Q: The target is a DUF4351 domain-containing protein from Cyanophyceae: MGGVIDMEEAPMYQEIMKRGKLEIIFRQINRRFGVISPELESQIQELSNQQLDALVDVFLDFSQASDLVNWMANQE

The starting nanobody is: QVQLVETGGGLVQAGGSLRLSCAASGNISSIDVMGWFRQAPGKQRELVAAIWGSGSTLYADSVKGRFTISRDNTKGSVYLQMNSLKPEDTAVYYCAAFVFGDGRDVADYWGRGTQVTVSS

A model of the two together, with the target as the first chain:
Amino acid sequence: MGGVIDMEEAPMYQEIMKRGKLEIIFRQINRRFGVISPELESQIQELSNQQLDALVDVFLDFSQASDLVNWMANQE
Amino acid sequence: QVQLVETGGGLVQAGGSLRLSCAASGNISSIDVMGWFRQAPGKQRELVAAIWGSGSTLYADSVKGRFTISRDNTKGSVYLQMNSLKPEDTAVYYCAAFVFGDGRDVADYWGRGTQVTVSS
Repeated sequence: MGGVIDMEEAPMYQEIMKRGKLEIIFRQINRRFGVISPELESQIQELSNQQLDALVDVFLDFSQASDLVNWMANQE
Repeated sequence: QVQLVETGGGLVQAGGSLRLSCAASGNISSIDVMGWFRQAPGKQRELVAAIWGSGSTLYADSVKGRFTISRDNTKGSVYLQMNSLKPEDTAVYYCAAFVFGDGRDVADYWGRGTQVTVSS
């Protein structure tokens, strides 16, 4: 009955995970596509951890910045 | 794999100070974020402070201005300086490390914890 503490629902744990994933994604975006608009940056920052996982999985398949924009438009 | 060992906990009077240390071993070059969480009996584990390799920090509101996190990237060590301690800071403090890699398989590692008890 001793369980591992479930951190997945803790807001502060989710904040750390989100910030870490965002730093990776923005580094990759800047390396590949350069500077993006503040609006697009804000939209990416609002993604859930699950959506960020999905973005990480598909990001390597993007050829140009418009692929990212199109992907973002289909999220919800 | 990363192993974490906390030291520095103990009993302290309210208003006092403690410094927690966390030593990481194993694949320490892969660690992106280190931090401290705490858990009092019957409460959820909560973030106290975190520090990224960039030097960026995050603090819980309840500890801002009283606690300072620092990191020695060459040793894989993280420290928590706790000043102006209050009885409500009483908890088991856990060191944590997060490995993001390419972002696909984020791993987290936890120490066994160190008890901090603040008497009034």

A: Every binding verdict here is a prediction, with structures and outcomes computed rather than measured.

Q: Numbering sequentially along each chain, what's the verdict on the binder mutations Ala50Val, Phe98Asp, Phe100Trp and Asp102Pro?

A: Unfavorable: weaker predicted binding, so the starting design stays. Position 50 lies in CDR2 and the others in CDR3. Neither design can be placed reliably on the target, so contacts offer no explanation.

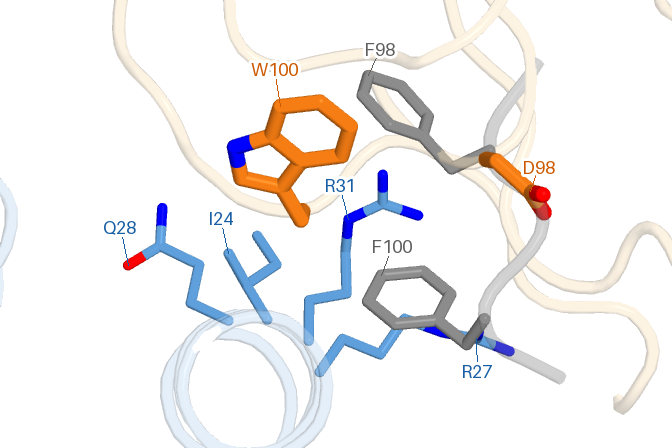
Phe100Trp and Phe98Asp near target Ile24, Arg27, Gln28 and Arg31, with the old binder overlaid on the new pose, old side chains gray, new ones orange and target residues blue. Each close-up shows one of several predicted models, with close polar atoms joined by dashes; the discussion ignores those that don't recur across predictions.

Q: Would the Asp108Glu variant bind less well than the starting design?

A: No, it is predicted to bind better and becomes the best design so far. A credible pose emerges, with Glu108 in CDR3 packing against and hydrogen-bonding to target Tyr13. The extra methylene may give the same charge a more useful reach.

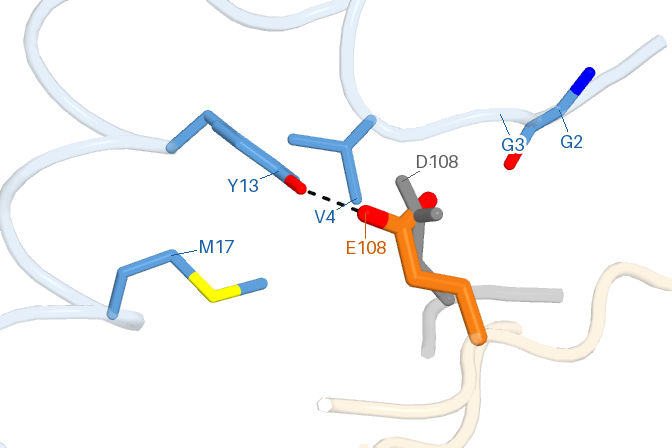
Asp108Glu near target Val4, Tyr13 and Met17.

Q: With Arg104Ser and Glu108Asp, would the complex be more or less stable?

A: Far less stable in the prediction, so both are dropped. Binder Arg104 lies against target Val56 and bonds to the Asp57 backbone, while Glu108 holds target Tyr13. With both CDR3 side chains shortened, no dependable pose remains.

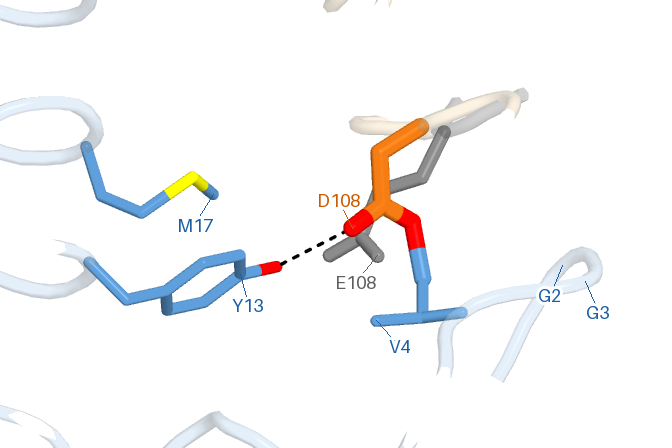
Glu108Asp near target Val4, Tyr13 and Met17.

Q: Is binding worse or better with Trp52Thr and Asp102Gln?

A: Better, as modelled, and both carry forward. In CDR2, Thr52 keeps tryptophan's packing against target Ile16, Arg19 and Glu23, and adds a hydrogen bond to Glu23, a natural partner for a hydroxyl. Position 102 only grazes the target either way. The pose shifts and binder Ser54 also bonds to target Glu23, though neither mutation can be credited alone.

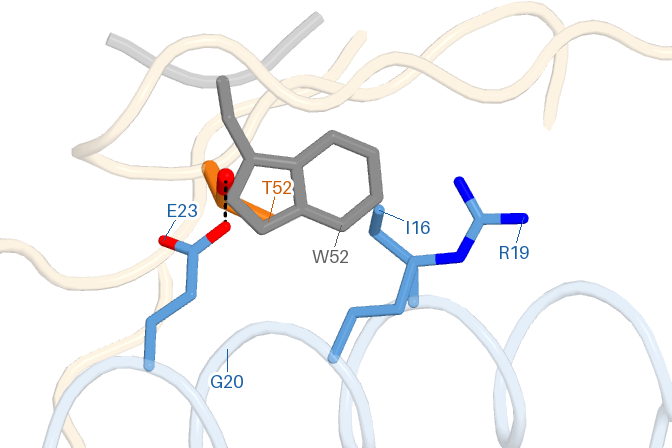
Trp52Thr beside target Ile16, Arg19 and Glu23.

Q: Does the variant with Thr52Ala and Gly103Pro hold on more tightly?

A: Seemingly not; its predicted grip loosens sharply, its placement becomes uncertain, and it is discarded. Alanine lacks a hydroxyl for target Glu23, and proline may disrupt the backbone bond from binder Gly103 to target Asp57.

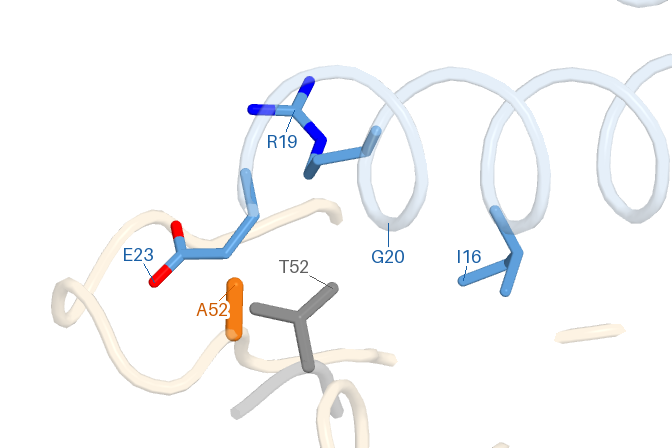
Thr52Ala beside target Ile16, Arg19 and Glu23.

Q: Would Thr52Trp and Gln102Tyr hurt how this binder sticks?

A: Yes, they're predicted to hurt badly, and neither stays. Tyr102 gains packing against target Gln28 and Leu60, but binder positions 52 and 54 lose their hydrogen bonds to target Glu23, which may matter more.

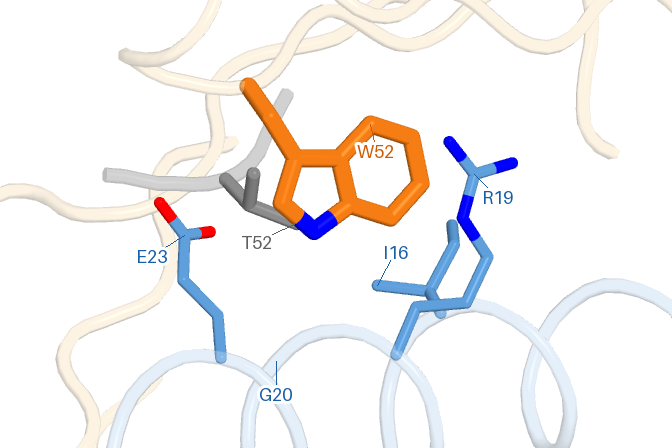
Thr52Trp beside target Ile16, Arg19 and Glu23.

Q: What's the verdict on Ser56Val, Thr57Gly, Gly103Trp and Glu108Asp?

A: Unfavorable: weaker computed binding, so none is kept. CDR2 positions 56 and 57 stop hydrogen-bonding to target Arg19, and Asp108 lets go of target Tyr13. New packing by Trp103 against target Lys21 and Val56 apparently cannot compensate.

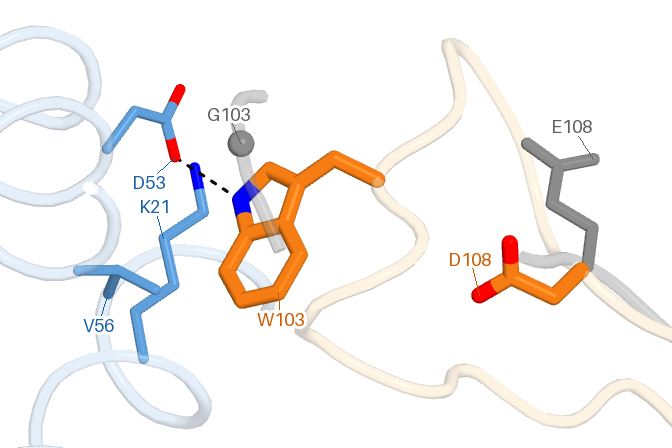
Gly103Trp and Glu108Asp with target Lys21, Asp53 and Val56, the old binder overlaid on the new pose.

Q: Would a variant with Asp32Tyr and Leu58Val bind less well than the best design so far?

A: No, it is expected to bind better, and it takes over. In CDR1, Asp32 meets only target Ile24, whereas Tyr32 spreads over target Met17, Gly20, Lys21 and Ile24. Glycine plausibly leaves room on that helix for a ring. Val58 in CDR2 keeps target Met12 and Ile16 but loses Glu15. The two mutations' contributions aren't separated.

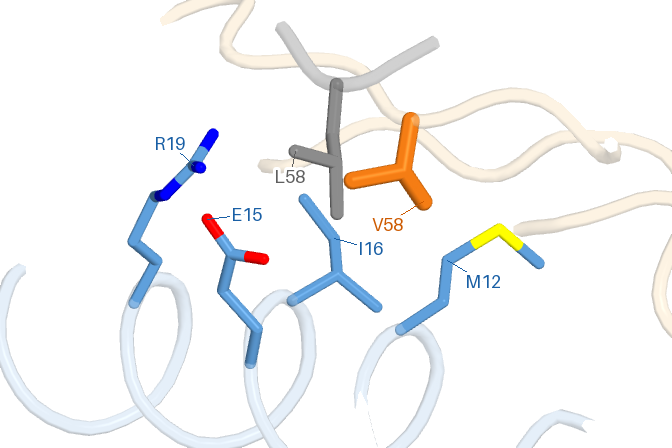
Leu58Val near target Met12, Glu15 and Ile16.

Q: Would Thr52Ile and Phe100Val make the complex more or less stable?

A: Much less stable, by prediction, so both are rejected. Binder Phe100 nestles among target Lys21, Ile24, Ile25, Leu52, Asp53 and Val56, of which the smaller valine reaches only Val56. Ile52, branched like threonine but nonpolar, loses the bond to target Glu23.

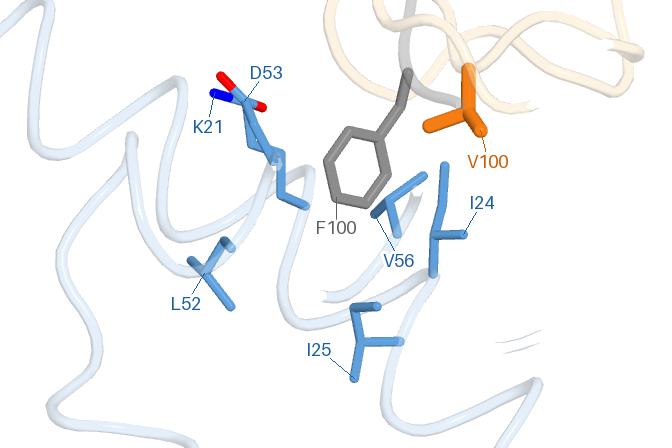
Phe100Val among target Lys21, Ile24, Leu52 and Val56.

Q: Is binding worse or better with Phe100Arg alone?

A: Worse in the model, so phenylalanine stays. Arg100 contacts only target Val56, giving up the ring's broad packing without forming a salt bridge. That seems to outweigh restored bonds from binder Ser56 and Thr57 to target Arg19.

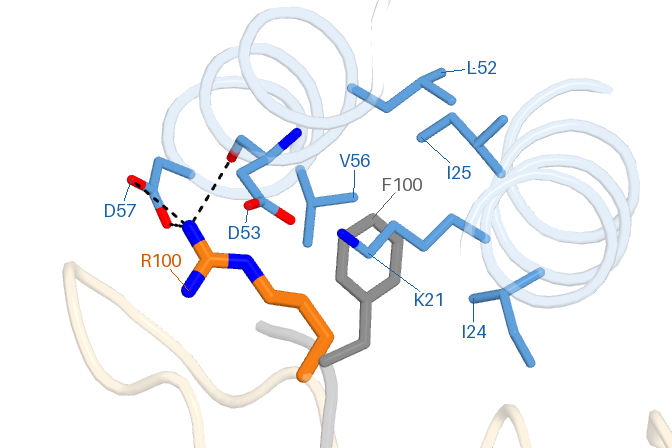
Phe100Arg among target Ile24, Asp53, Val56 and Asp57.

Q: Does pairing Gly53Asn with Phe100Arg tighten the hold?

A: Seemingly not; the predicted grip stays similar, and the pair isn't adopted. Here Arg100 forms salt bridges with target Asp53 and Asp57, perhaps offsetting the lost aromatic packing. Asn53 in CDR2 merely brushes target Glu23, so its contacts don't explain why arginine settles differently.

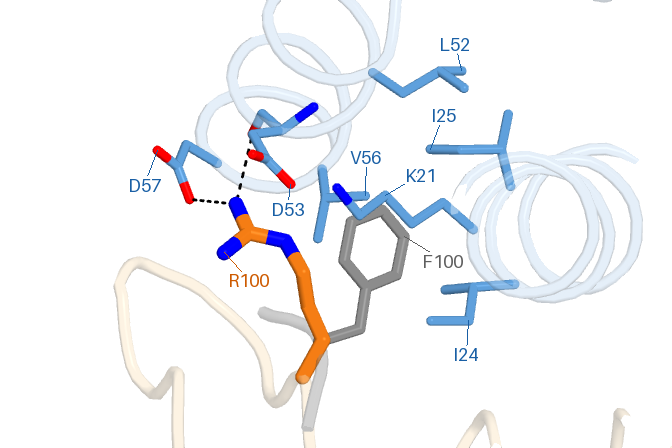
Phe100Arg with target Ile24, Asp53 and Asp57.

Q: Would Gly53Asn, Tyr59Val, Phe100Arg and Gly103Pro together hurt binding?

A: No, they're actually predicted to help, and all four carry forward. Arg100 bridges both target aspartates and packs against target Ile24 and Val56. Comparison with the previous variant points to Val59, Pro103 or both, yet they only skim target Met12 and Asp57, respectively. Proline might steady CDR3, but their contacts don't settle it.

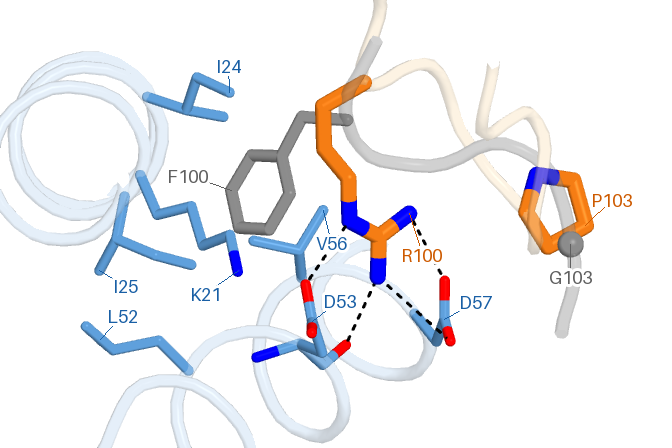
Phe100Arg and Gly103Pro near target Ile24, Asp53, Val56 and Asp57.

Q: What's the verdict on Tyr32Glu and Gln102Glu?

A: Very unfavorable: far weaker predicted binding, so neither stays. The pose changes, and position 32 trades its broad helix packing for target Tyr13. Binder Gln102, by now engaging target Gln28, Val56 and Leu60, loses steady contact as glutamate. Nearby target Asp53 and Asp57 may repel the added charge.

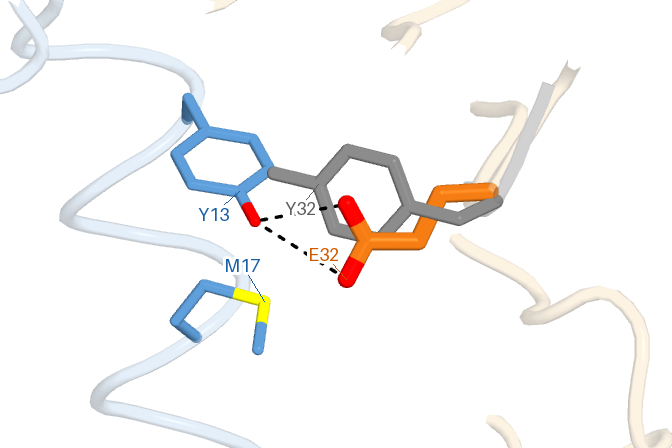
Tyr32Glu near target Tyr13 and Met17, the old binder overlaid on the new pose.

Q: Would the Ala50Ser variant bind less well than the best design so far?

A: Yes, far less well in the prediction, with no trustworthy pose, so alanine stays. Its methyl rests against target Ile16, and a hydroxyl probably suits that greasy spot poorly.

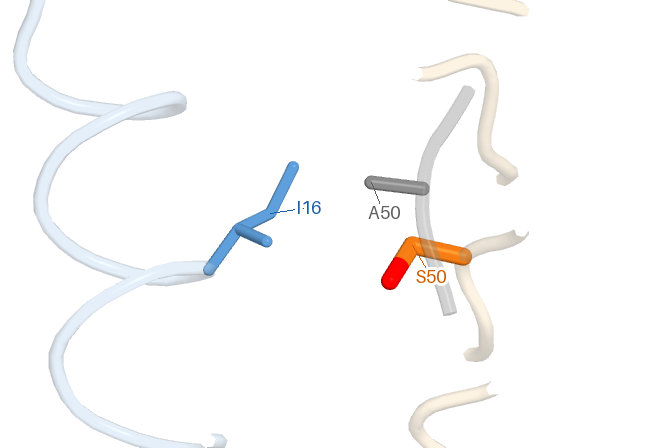
Ala50Ser beside target Ile16.

Q: If Ser54Pro went in, would the complex be more or less stable?

A: Much less stable, as computed, and the pose becomes unreliable, so serine stays. Binder Ser54 bonds to target Glu23 through both side chain and backbone. Proline has neither a hydroxyl nor an amide hydrogen to donate, and may also distort CDR2.

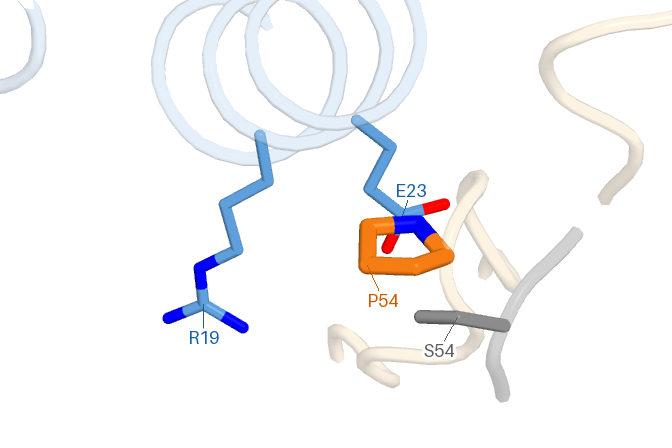
Ser54Pro near target Arg19 and Glu23, the variant overlaid on the earlier pose.

Q: Is binding worse or better with Asn53Arg and Gln102Leu?

A: Neither; predicted binding is about unchanged, and they aren't adopted. Leu102 exchanges glutamine's hydrogen bonds for wider packing across target Gln28, Val56, Phe59 and Leu60. Arg53 gains a backbone bond to target Glu23 but sits near the like charge of target Arg27. Gains and costs may cancel.

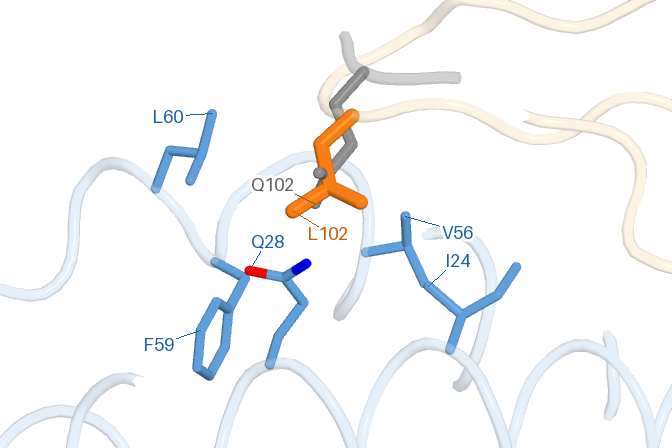
Gln102Leu among target Gln28, Val56, Phe59 and Leu60.

Q: Does a variant with Thr52Pro, Ser56Asp, Arg100Leu and Arg104Lys hold on more tightly?

A: Seemingly not; its modelled grip is far looser, and it is set aside. Pro52 loses target Glu23, Leu100 still packs but cannot form salt bridges, and Lys104 releases target Asp57. Asp56 bonds to target Arg19 only through its own backbone. Any of these could contribute.

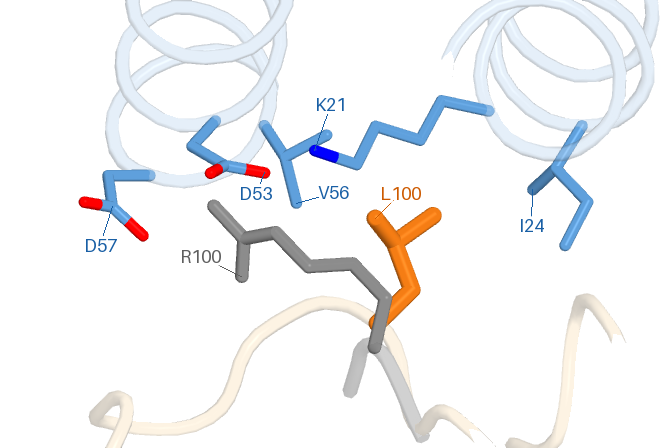
Arg100Leu among target Lys21, Ile24, Asp53, Val56 and Asp57.

Q: Would Ser56Thr, Thr57Gly, Phe98Leu and Pro103Phe hurt how it sticks?

A: Yes, they're predicted to hurt greatly, and none is kept. They alter binder residues that bond to target Arg19 (Ser56, Thr57), cover target Tyr13 and Met17 (Phe98), and may shape CDR3 (Pro103). Without a reliable pose, the cause stays unclear.

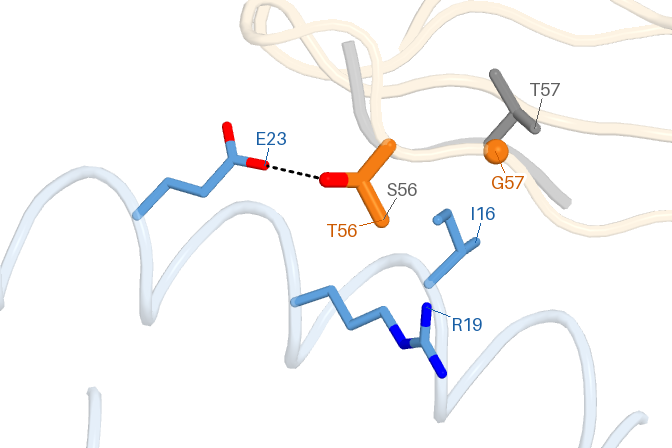
Ser56Thr and Thr57Gly near target Ile16, Arg19 and Glu23.

Q: Which design is best overall?

A: The one combining Asp32Tyr, Trp52Thr, Gly53Asn, Leu58Val, Tyr59Val, Phe100Arg, Asp102Gln, Gly103Pro and Asp108Glu. Its interface is confidently modelled, and its predicted binding is far better than the starting design's.

Its sequence is: QVQLVETGGGLVQAGGSLRLSCAASGNISSIYVMGWFRQAPGKQRELVAAITNSGSTVVADSVKGRFTISRDNTKGSVYLQMNSLKPEDTAVYYCAAFVRGQPRDVAEYWGRGTQVTVSS

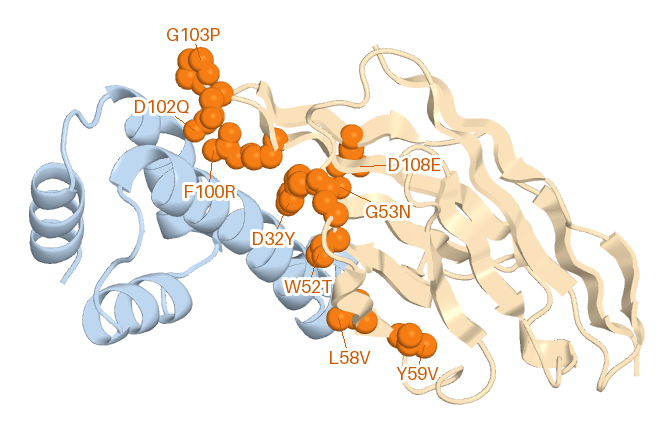
The final complex, with the target pale blue, the binder pale orange and side chains that differ from the start as orange spheres.

Q: What does this target want from a binder?

A: The predictions favor nonpolar cover along the target's helical stretch from Met12 to Ile24: aromatic rings at binder positions 32 and 98, small Ala50 and aliphatic Val58, supported by framework Phe37 and Leu47. Alongside, they favor CDR2 hydrogen bonds, from Thr52 and Ser54 to target Glu23 and from Ser56 and Thr57 to target Arg19.

In CDR3, position 100 does best with either a broadly packed phenylalanine or an arginine that reaches target Asp53 and Asp57, which appears to depend on other binder residues. Position 102 seems to accept glutamine or leucine, and glutamate is favored over aspartate at 108.

The predictions argue most directly against serine at binder position 50 and proline at 54. Combined mutations also warn against removing the hydroxyl at 52, shrinking 100, or placing acids at 32 and 102.